The target is the bacterial phosphocarrier protein HPr.

Target sequence: MIRKKFVINAKYGVHLRPAVRIYEAIKDSRSKVEIKKDDNVVDARSTLGIITLNILPGDTIEIIVNGPDEQEVIERLTNLIEYQRLGEEDDN

Starting nanobody, numbered sequentially along its chain: EVQLVESGGGLVQAGGSLRLSCVASGITLTDDYMAWYRQPPGNERDWVATIRDGNIYYADSVKGRFTVSRDNAKNTLYLQMNSLEPEDTATYYCWDPVQNIWGQGTLVTVSS

Backbone model:
Amino acid sequence: MIRKKFVINAKYGVHLRPAVRIYEAIKDSRSKVEIKKDDNVVDARSTLGIITLNILPGDTIEIIVNGPDEQEVIERLTNLIEYQRLGEEDDN
Amino acid sequence: EVQLVESGGGLVQAGGSLRLSCVASGITLTDDYMAWYRQPPGNERDWVATIRDGNIYYADSVKGRFTVSRDNAKNTLYLQMNSLEPEDTATYYCWDPVQNIWGQGTLVTVSS
């Protein structure tokens, strides 16, 4: 099990497009992936679940990955969230 | 209604064996993606084993002791647990990642 906290730096937080990008980064994973904000935990395989967290810029989230490929998953999500800023440069 | 129902849990002495079953209803289990997770008392759910396309993966703590199998005619996933240890005490859940559904769990208690 890997737990990692992220401060969200994307300009508009985690709306539909970032939520889809998170889902696409983990959809083929062999691990359970959850996203926690405050006391709320959702499944990263549910884009609706991710959106309902109402993640805004500056919010801290925790991602929990547990399964056979958990190291690869957390590395991929770290790149997406921190380095690519949830792909916001590709948004118009 | 789509459900996964685990069964076969119970009390067993250390060194003993149990076979857990996960029966699906409302869906057909596939070869694609099923997993077993367990939740020890007072702890979070933790990964046990995964089956995908004929490949089977085990957590290091259960490798060589636990075996996943399935019976497609009965729409059932199995977890054969051998050489049980007190640390294996947990509620065991099956998970279908494709449907993203969990069973209600079956309690396994291993006494020393």
């Amino acid at each position: 099990m890997i737990r990692k906290k992220f401060v969200i730096n994307a300009k508009y937080g985690v709306h539909l497009r970032p939520a889809v990008r998170i889902y696409e980064a983990i959809k083929d994973s062999r691990s359970k992936v959850e996203i926690k904000k405050d006391d709320n935990v959702v499944d990263a395989r549910s884009t609706l679940g991710i959106i309902t967290l109402n993640i805004l810029p500056g919010d801290t989230i925790e991602i929990i990955v547990n399964g056979p490929d958990e190291q690869e998953v957390i590395e991929r999500l770290t790149n997406l969230i921190e380095y690519q800023r949830l792909g916001e440069e590709d948004d118009n | 209604e789509v459900q996964l129902v685990e069964s076969g849990g119970g009390l067993v002495q250390a060194g003993g064996s149990l076979r857990l079953s996960c029966v699906a209803s409302g869906i057909t289990l596939t070869d694609d993606y099923m997993a077993w997770y367990r939740q020890p008392p007072g702890n979070e759910r933790d990964w046990v084993a995964t089956i995908r396309d004929g490949n089977i993966y085990y957590a290091d703590s259960v490798k060589g002791r636990f075996t996943v199998s399935r019976d497609n005619a009965k729409n059932t996933l199995y977890l054969q647990m051998n050489s049980l240890e007190p640390e294996d005490t947990a509620t065991y859940y099956c998970w279908d990642p494709v449907q993203n559904i969990w069973g209600q769990g079956t309690l396994v208690t291993v006494s020393s």

All structures and binding effects here were computed, not measured, and may be mistaken.

The first mutant carried Y33V, in the binder's CDR1 loop. Tyr33 had hydrogen-bonded to the backbone of target Ser29 and Arg30 and rested against Arg30. By the model, the mutant was less likely to bind than its parent, the starting design. It could not be placed reliably on the target, perhaps because valine lacks both the reach and the hydroxyl of tyrosine.

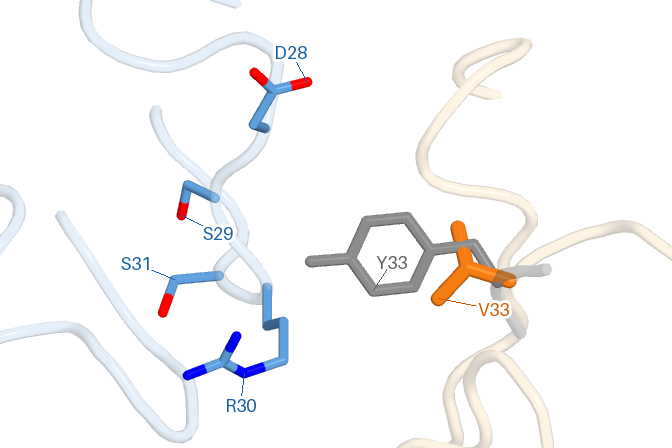
Y33V overlaid on the parent's pose, with the old side chain gray, the new one orange, and target Asp28, Ser29, Arg30 and Ser31 blue. Here and below, any dashes link polar atoms that lie close in one sampled model; the discussion ignores those that don't recur across predictions.

In CDR3, W95Y replaced a tryptophan that lay against target Ser31, Lys32 and Arg45. The predicted effect was negative, and the edit was dropped. No dependable structure emerged, but the broad indole ring probably covered the long lysine and arginine side chains better than a single ring could.

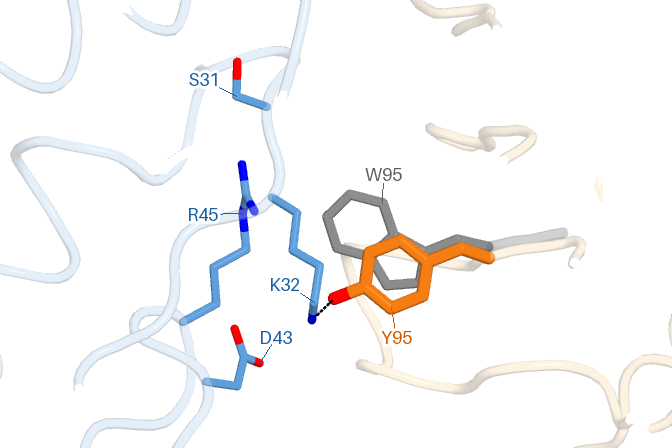
W95Y beside target Ser31, Lys32, Asp43 and Arg45.

The next mutant combined Y33R with two CDR2 edits, R52N and Y57L. All three old residues touched target Arg30; Arg52 also hydrogen-bonded to the backbone of target Asp28, and Tyr57 met target Pro68. The combination was inferior by the score, so the parent stayed. Its placement was uncertain. Disturbing so much of the packing around Arg30 may have been costly, though no single edit could be blamed.

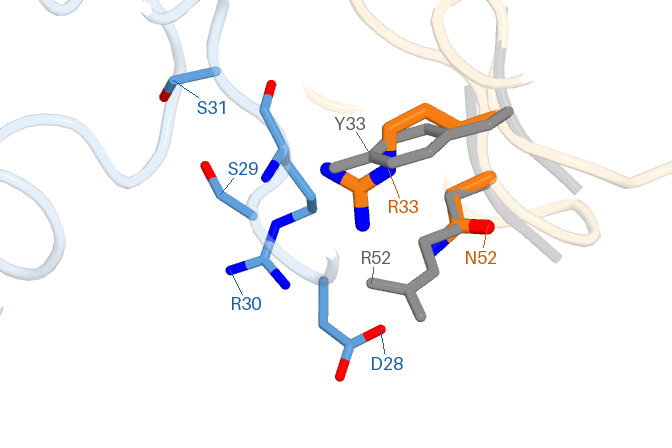
Y33R and R52N overlaid on the parent's pose, near target Asp28 through Ser31.

Y33V, R52W and N100V together replaced three hydrogen-bonding residues: Tyr33 and Arg52, which reached the target backbone from Asp28 to Arg30, and Asn100 in CDR3, which bonded to target Asp43. This set was predicted to be damaging and was discarded. The model found no convincing arrangement for it. Since Y33V had been unfavorable alone, the result said little about the other two edits.

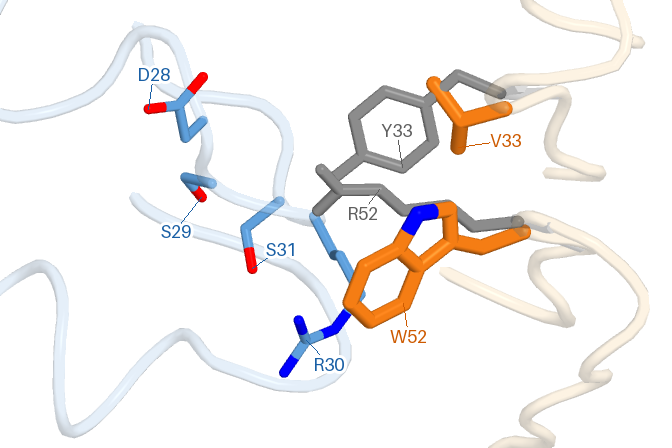
Y33V and R52W superimposed on the parent's pose, with target Asp28 through Ser31.

Y57A removed the CDR2 ring that sat against target Arg30 and Pro68. The model judged this mutant less likely to bind, and Tyr57 was retained. New contacts could not be assigned with confidence, but alanine was plausibly too short to reach the proline.

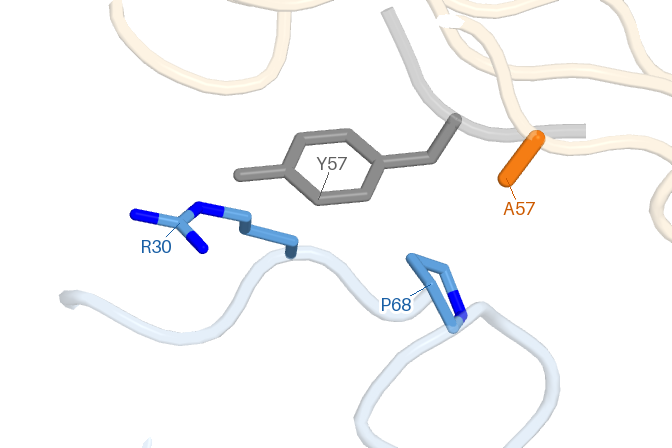
Y57A with target Arg30 and Pro68.

R52Y exchanged a positive side chain for a neutral aromatic one. Binder Arg52 had bonded to the backbone of target Asp28 while lying against the similarly charged target Arg30. The predicted effect was positive, and this mutant became the parent. Tyr52 lost the hydrogen bond but still touched Arg30, and binder Thr50 came into contact with target Pro68. In this setting, relief of charge repulsion may have outweighed the lost bond.

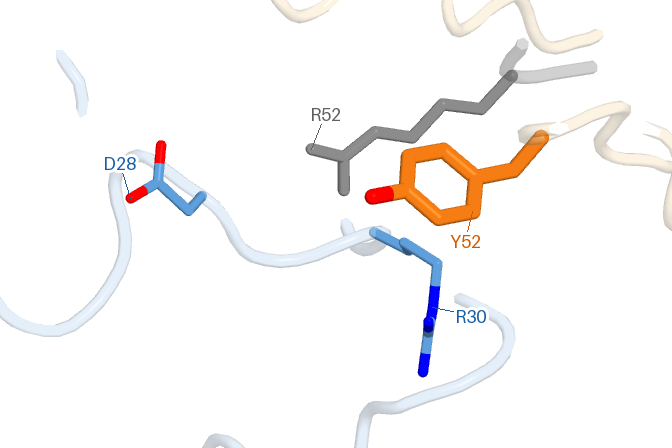
R52Y next to target Asp28 and Arg30.

Y57H followed, at a tyrosine that in this parent leaned only on target Pro68. The edit was predicted to be tolerated, with no clear gain, and was not adopted. His57 kept the proline contact, suggesting that a smaller ring could do the same job.

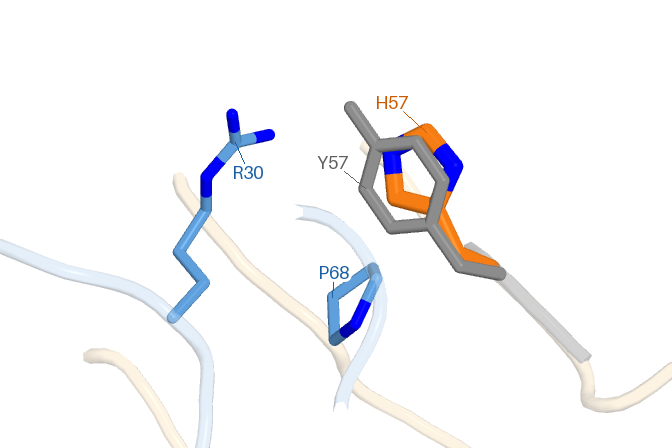
Y57H alongside target Arg30 and Pro68.

W95Q put a flexible amide in place of the indole that covered target Ser31, Lys32 and Arg45. By the score, the mutant was far inferior, and Trp95 stayed. No trustworthy pose was obtained. Together with W95Y, this suggested that the patch needed a large, flat surface that neither replacement supplied.

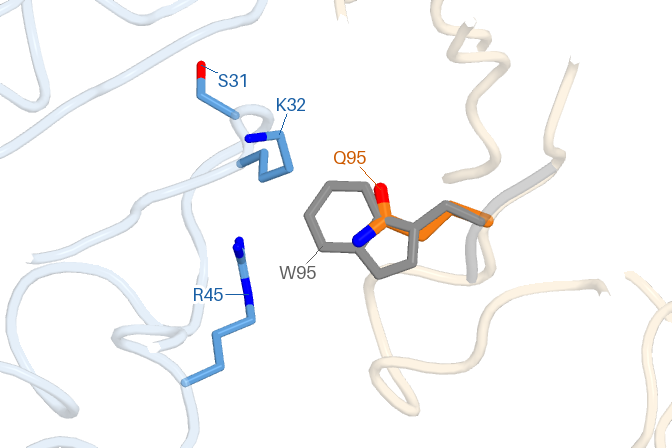
W95Q laid over the parent's pose, among target Ser31, Lys32 and Arg45.

T50W enlarged a CDR2 residue whose only contact was target Pro68. The mutant was much more likely to bind, by the model, and took over as parent. Trp50 spanned target Arg30, Ser31 and Pro68. Nearby, binder Tyr52 gained a hydrogen bond to the backbone of target Asp28, and binder Tyr57 settled against Arg30, while binder Tyr33 lost its contact there. The indole probably filled space that threonine had left open between two target loops.

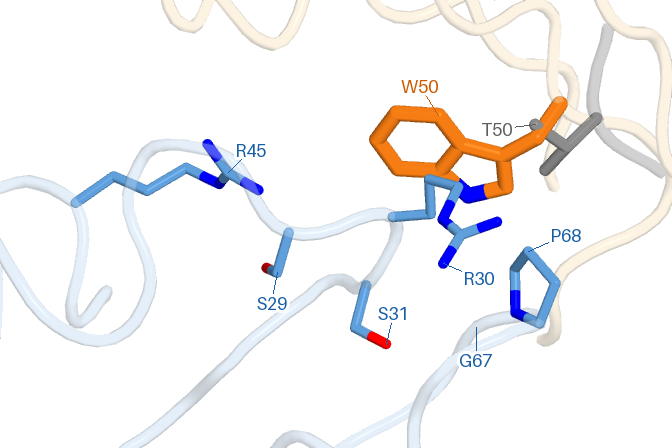
T50W amid target Ser29, Arg30, Ser31, Arg45, Gly67 and Pro68.

T30D, Y52R and Y57W were then made together. Thr30, in CDR1, had no lasting target contact. Tyr52 bonded to the backbone of target Asp28 and touched target Arg30, while Tyr57 bonded to Arg30 and lay against both it and Pro68. The predicted effect was neutral, leaving the parent in place. Binder Asp30 found no steady partner, and Trp57 kept the packing without the hydrogen bond. Arg52 kept the backbone bond and touched Asp28 and Arg30, but brought like charges together again. Binder Tyr37 lost its packing against target Asn66. Small gains and losses may have cancelled.

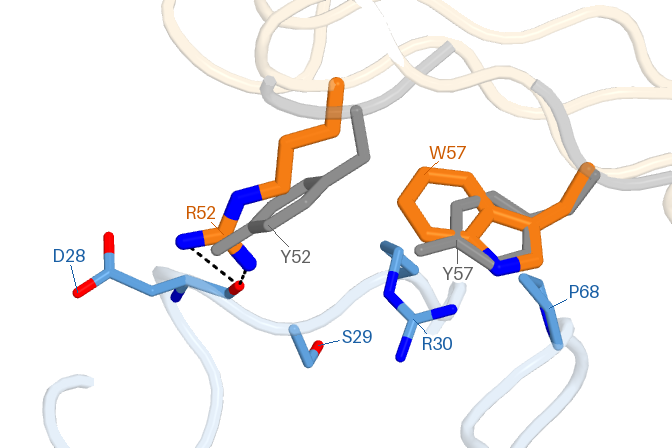
Y52R and Y57W with target Asp28, Ser29, Arg30 and Pro68.

Another mutant joined the same Y52R and Y57W edits to Y33D. Tyr52 and Tyr57 both lay against target Arg30, whereas Tyr33 no longer had a steady partner. This combination was superior by the score, and all three edits passed into the new parent. Arg52 bonded to the backbone of both target Asp28 and Ser29, Trp57 covered Arg30 and Pro68, and Asp33 just grazed Arg30. Binder Tyr37 again lost its packing against target Asn66. Comparison with the preceding mutant pointed toward Asp33, whose negative charge might have eased the repulsion between the two arginines, although Y33D was never tested alone.

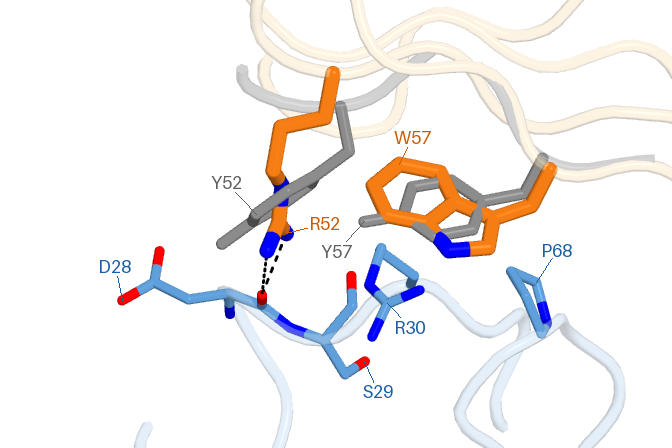
Y52R and Y57W facing target Asp28, Ser29, Arg30 and Pro68.

D33R, R52K and P97L altered all three CDRs. Asp33 had lightly touched target Arg30, Arg52 had held the backbone of target Asp28 and Ser29, and Pro97 had brushed target Arg45. The edits were predicted to be damaging as a group and were not kept. Arg33 formed a salt bridge with Asp28 and bonded to the backbone of target Lys27. Lys52 retained the Asp28 bond but not the one to Ser29, and Leu97 stayed marginal. The lost bond and the extra positive charge near Arg30 may have cost more than the new contacts returned.

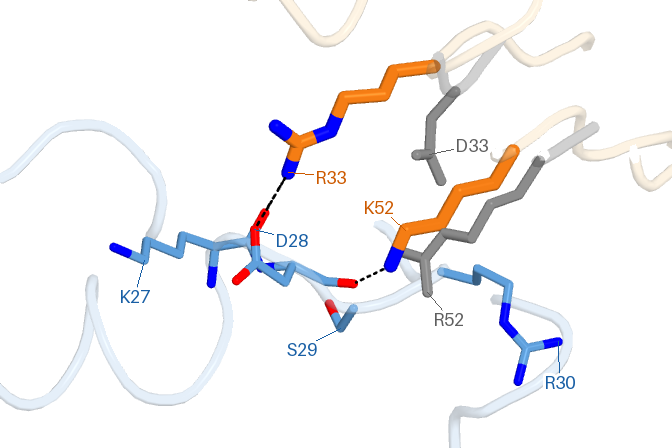
R52K and D33R near target Lys27, Asp28, Ser29 and Arg30.

N100Q lengthened by one carbon the CDR3 side chain that hydrogen-bonded to target Asp43. The mutant was about as likely to bind as the parent, by the model, so Asn100 remained. Gln100 switched to target Arg45, touching it and bonding to its backbone. Binder Pro97 also closed against Arg45, while binder Trp95 lost contact with target Ser31 and Arg45. One set of contacts seemed to have been traded for another of similar worth.

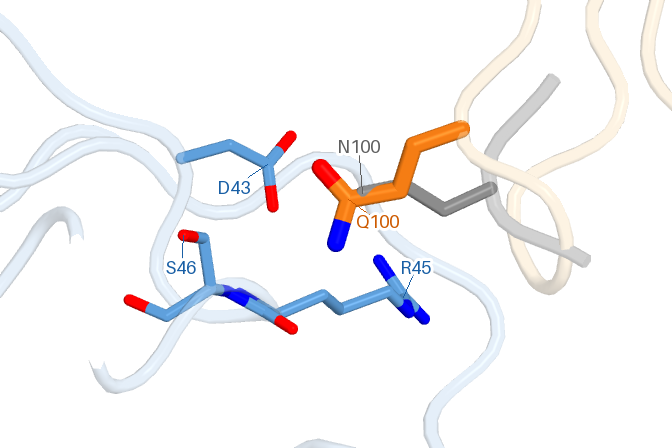
N100Q beside target Asp43, Arg45 and Ser46.

W57E placed an acid where the indole had covered target Arg30 and Pro68. The score was essentially level, and the parent was unchanged. Glu57 made a salt bridge with Arg30 and still reached Pro68, but binder Arg52 lost its bond to target Ser29. The charge pair apparently made up for that bond and the missing ring.

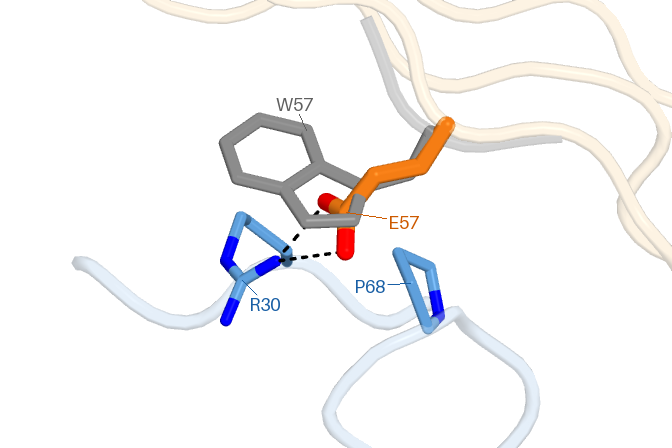
W57E with target Arg30 and Pro68.

W50T restored the original threonine where tryptophan spanned target Arg30, Ser31 and Pro68. The predicted effect was strongly negative, and Trp50 was kept. Thr50 reached only Pro68, and the bond from binder Arg52 to target Ser29 disappeared. This single reversal mirrored T50W and supported the idea that filling this space mattered, even with different neighbors.

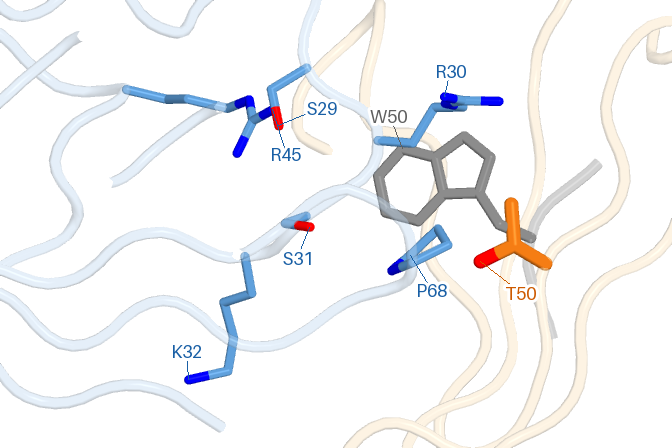
W50T among target Ser29, Arg30, Ser31, Lys32, Arg45 and Pro68.

W50Y, R52E and N100V came as a set. On the target, Trp50 had touched Arg30, Ser31 and Pro68, Arg52 had bonded to the backbone of Asp28 and Ser29, and Asn100 had bonded to Asp43. The model rated the mutant less likely to bind, and it was set aside. Tyr50 missed Ser31, Glu52 exchanged the backbone bonds for a salt bridge with Arg30, and Val100 lay against Asp43 and Arg45 without a hydrogen bond. The favorable charge pair presumably could not cover the combined losses.

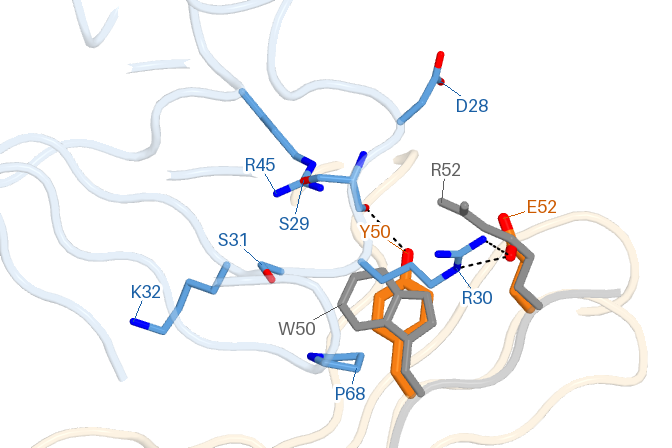
W50Y and R52E with target Asp28 through Lys32, Arg45 and Pro68.

D33G, R52H and N100F replaced the acid near target Arg30, the arginine bonded to target Asp28 and Ser29, and the amide bonded to target Asp43. This mutant was predicted to be severely damaged, and the parent stood. Gly33 made no steady contact, His52 only touched Arg30, and Phe100 spread over target Asp43, Arg45 and Ser46. Among other shifts, binder Tyr37 and the binder's own Arg45 gained contacts with target Asn66, while binder Trp95 lost target Ser31. The added contacts seemed a poor substitute for the acid and the lost hydrogen bonds, but the edits' shares could not be separated.

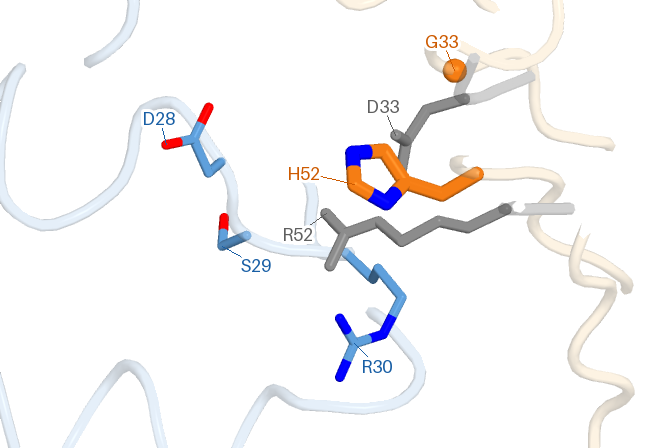
R52H and D33G near target Asp28, Ser29 and Arg30.

W57L substituted an aliphatic side chain for the ring lying on target Arg30 and Pro68. It was predicted to be tolerated, without advantage, and was not carried forward. Leu57 touched only Pro68, and binder Arg52 lost its bond to target Ser29. As with histidine and glutamate at this position, reaching the proline appeared to be enough.

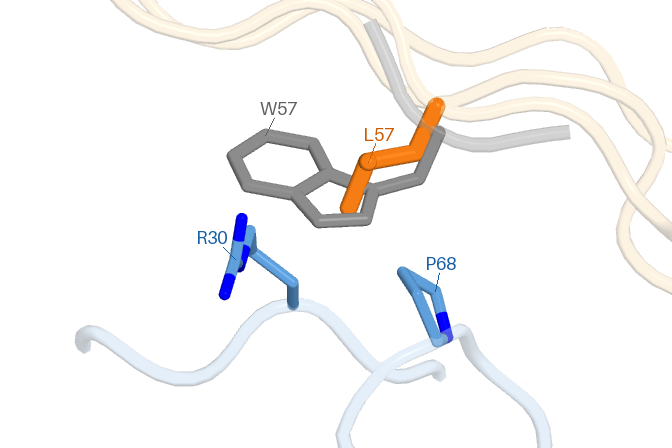
W57L next to target Arg30 and Pro68.

The best design overall was the parent formed by Y33D, Y52R and Y57W. Because position 52 had returned to arginine, it differed from the start by Y33D, T50W and Y57W. By the model, it was far more likely to bind than the starting nanobody, and its interface was predicted with confidence.

Final sequence: EVQLVESGGGLVQAGGSLRLSCVASGITLTDDDMAWYRQPPGNERDWVAWIRDGNIWYADSVKGRFTVSRDNAKNTLYLQMNSLEPEDTATYYCWDPVQNIWGQGTLVTVSS

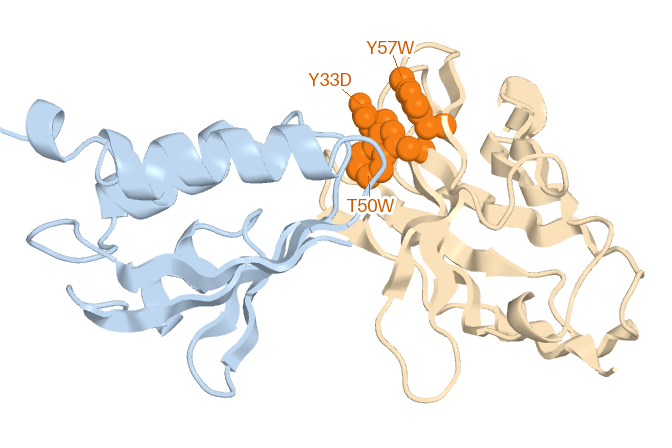
The whole final complex, with the target pale blue, the binder pale orange, and side chains that differ from the start as orange spheres.

For this face of HPr, the predictions most clearly favored two binder tryptophans: Trp50 across target Arg30, Ser31 and Pro68, and Trp95 across target Ser31, Lys32 and Arg45. The framework supplied further contacts that were never tested by edits. Its Tyr37 and Trp102 met target Lys32; Tyr37, Asp46 and Trp47 bonded to target Asn66; and Glu44 paired with target Arg3.

Other binder positions allowed more choice. Position 57 appeared to need a side chain long enough to reach target Pro68, whether aromatic, aliphatic or acidic. Position 52 suited either tyrosine or an arginine bonded to the target backbone, with arginine faring best alongside Asp33. At position 100, asparagine and glutamine served equally, while hydrophobic residues appeared only in unfavorable combinations. The predictions argued against shrinking either key tryptophan, cutting position 57 back to alanine and, less certainly, adding positive charge near target Arg30. They also gave no reason to trade close packing for a salt bridge, since no mutant that gained one was predicted to surpass its parent.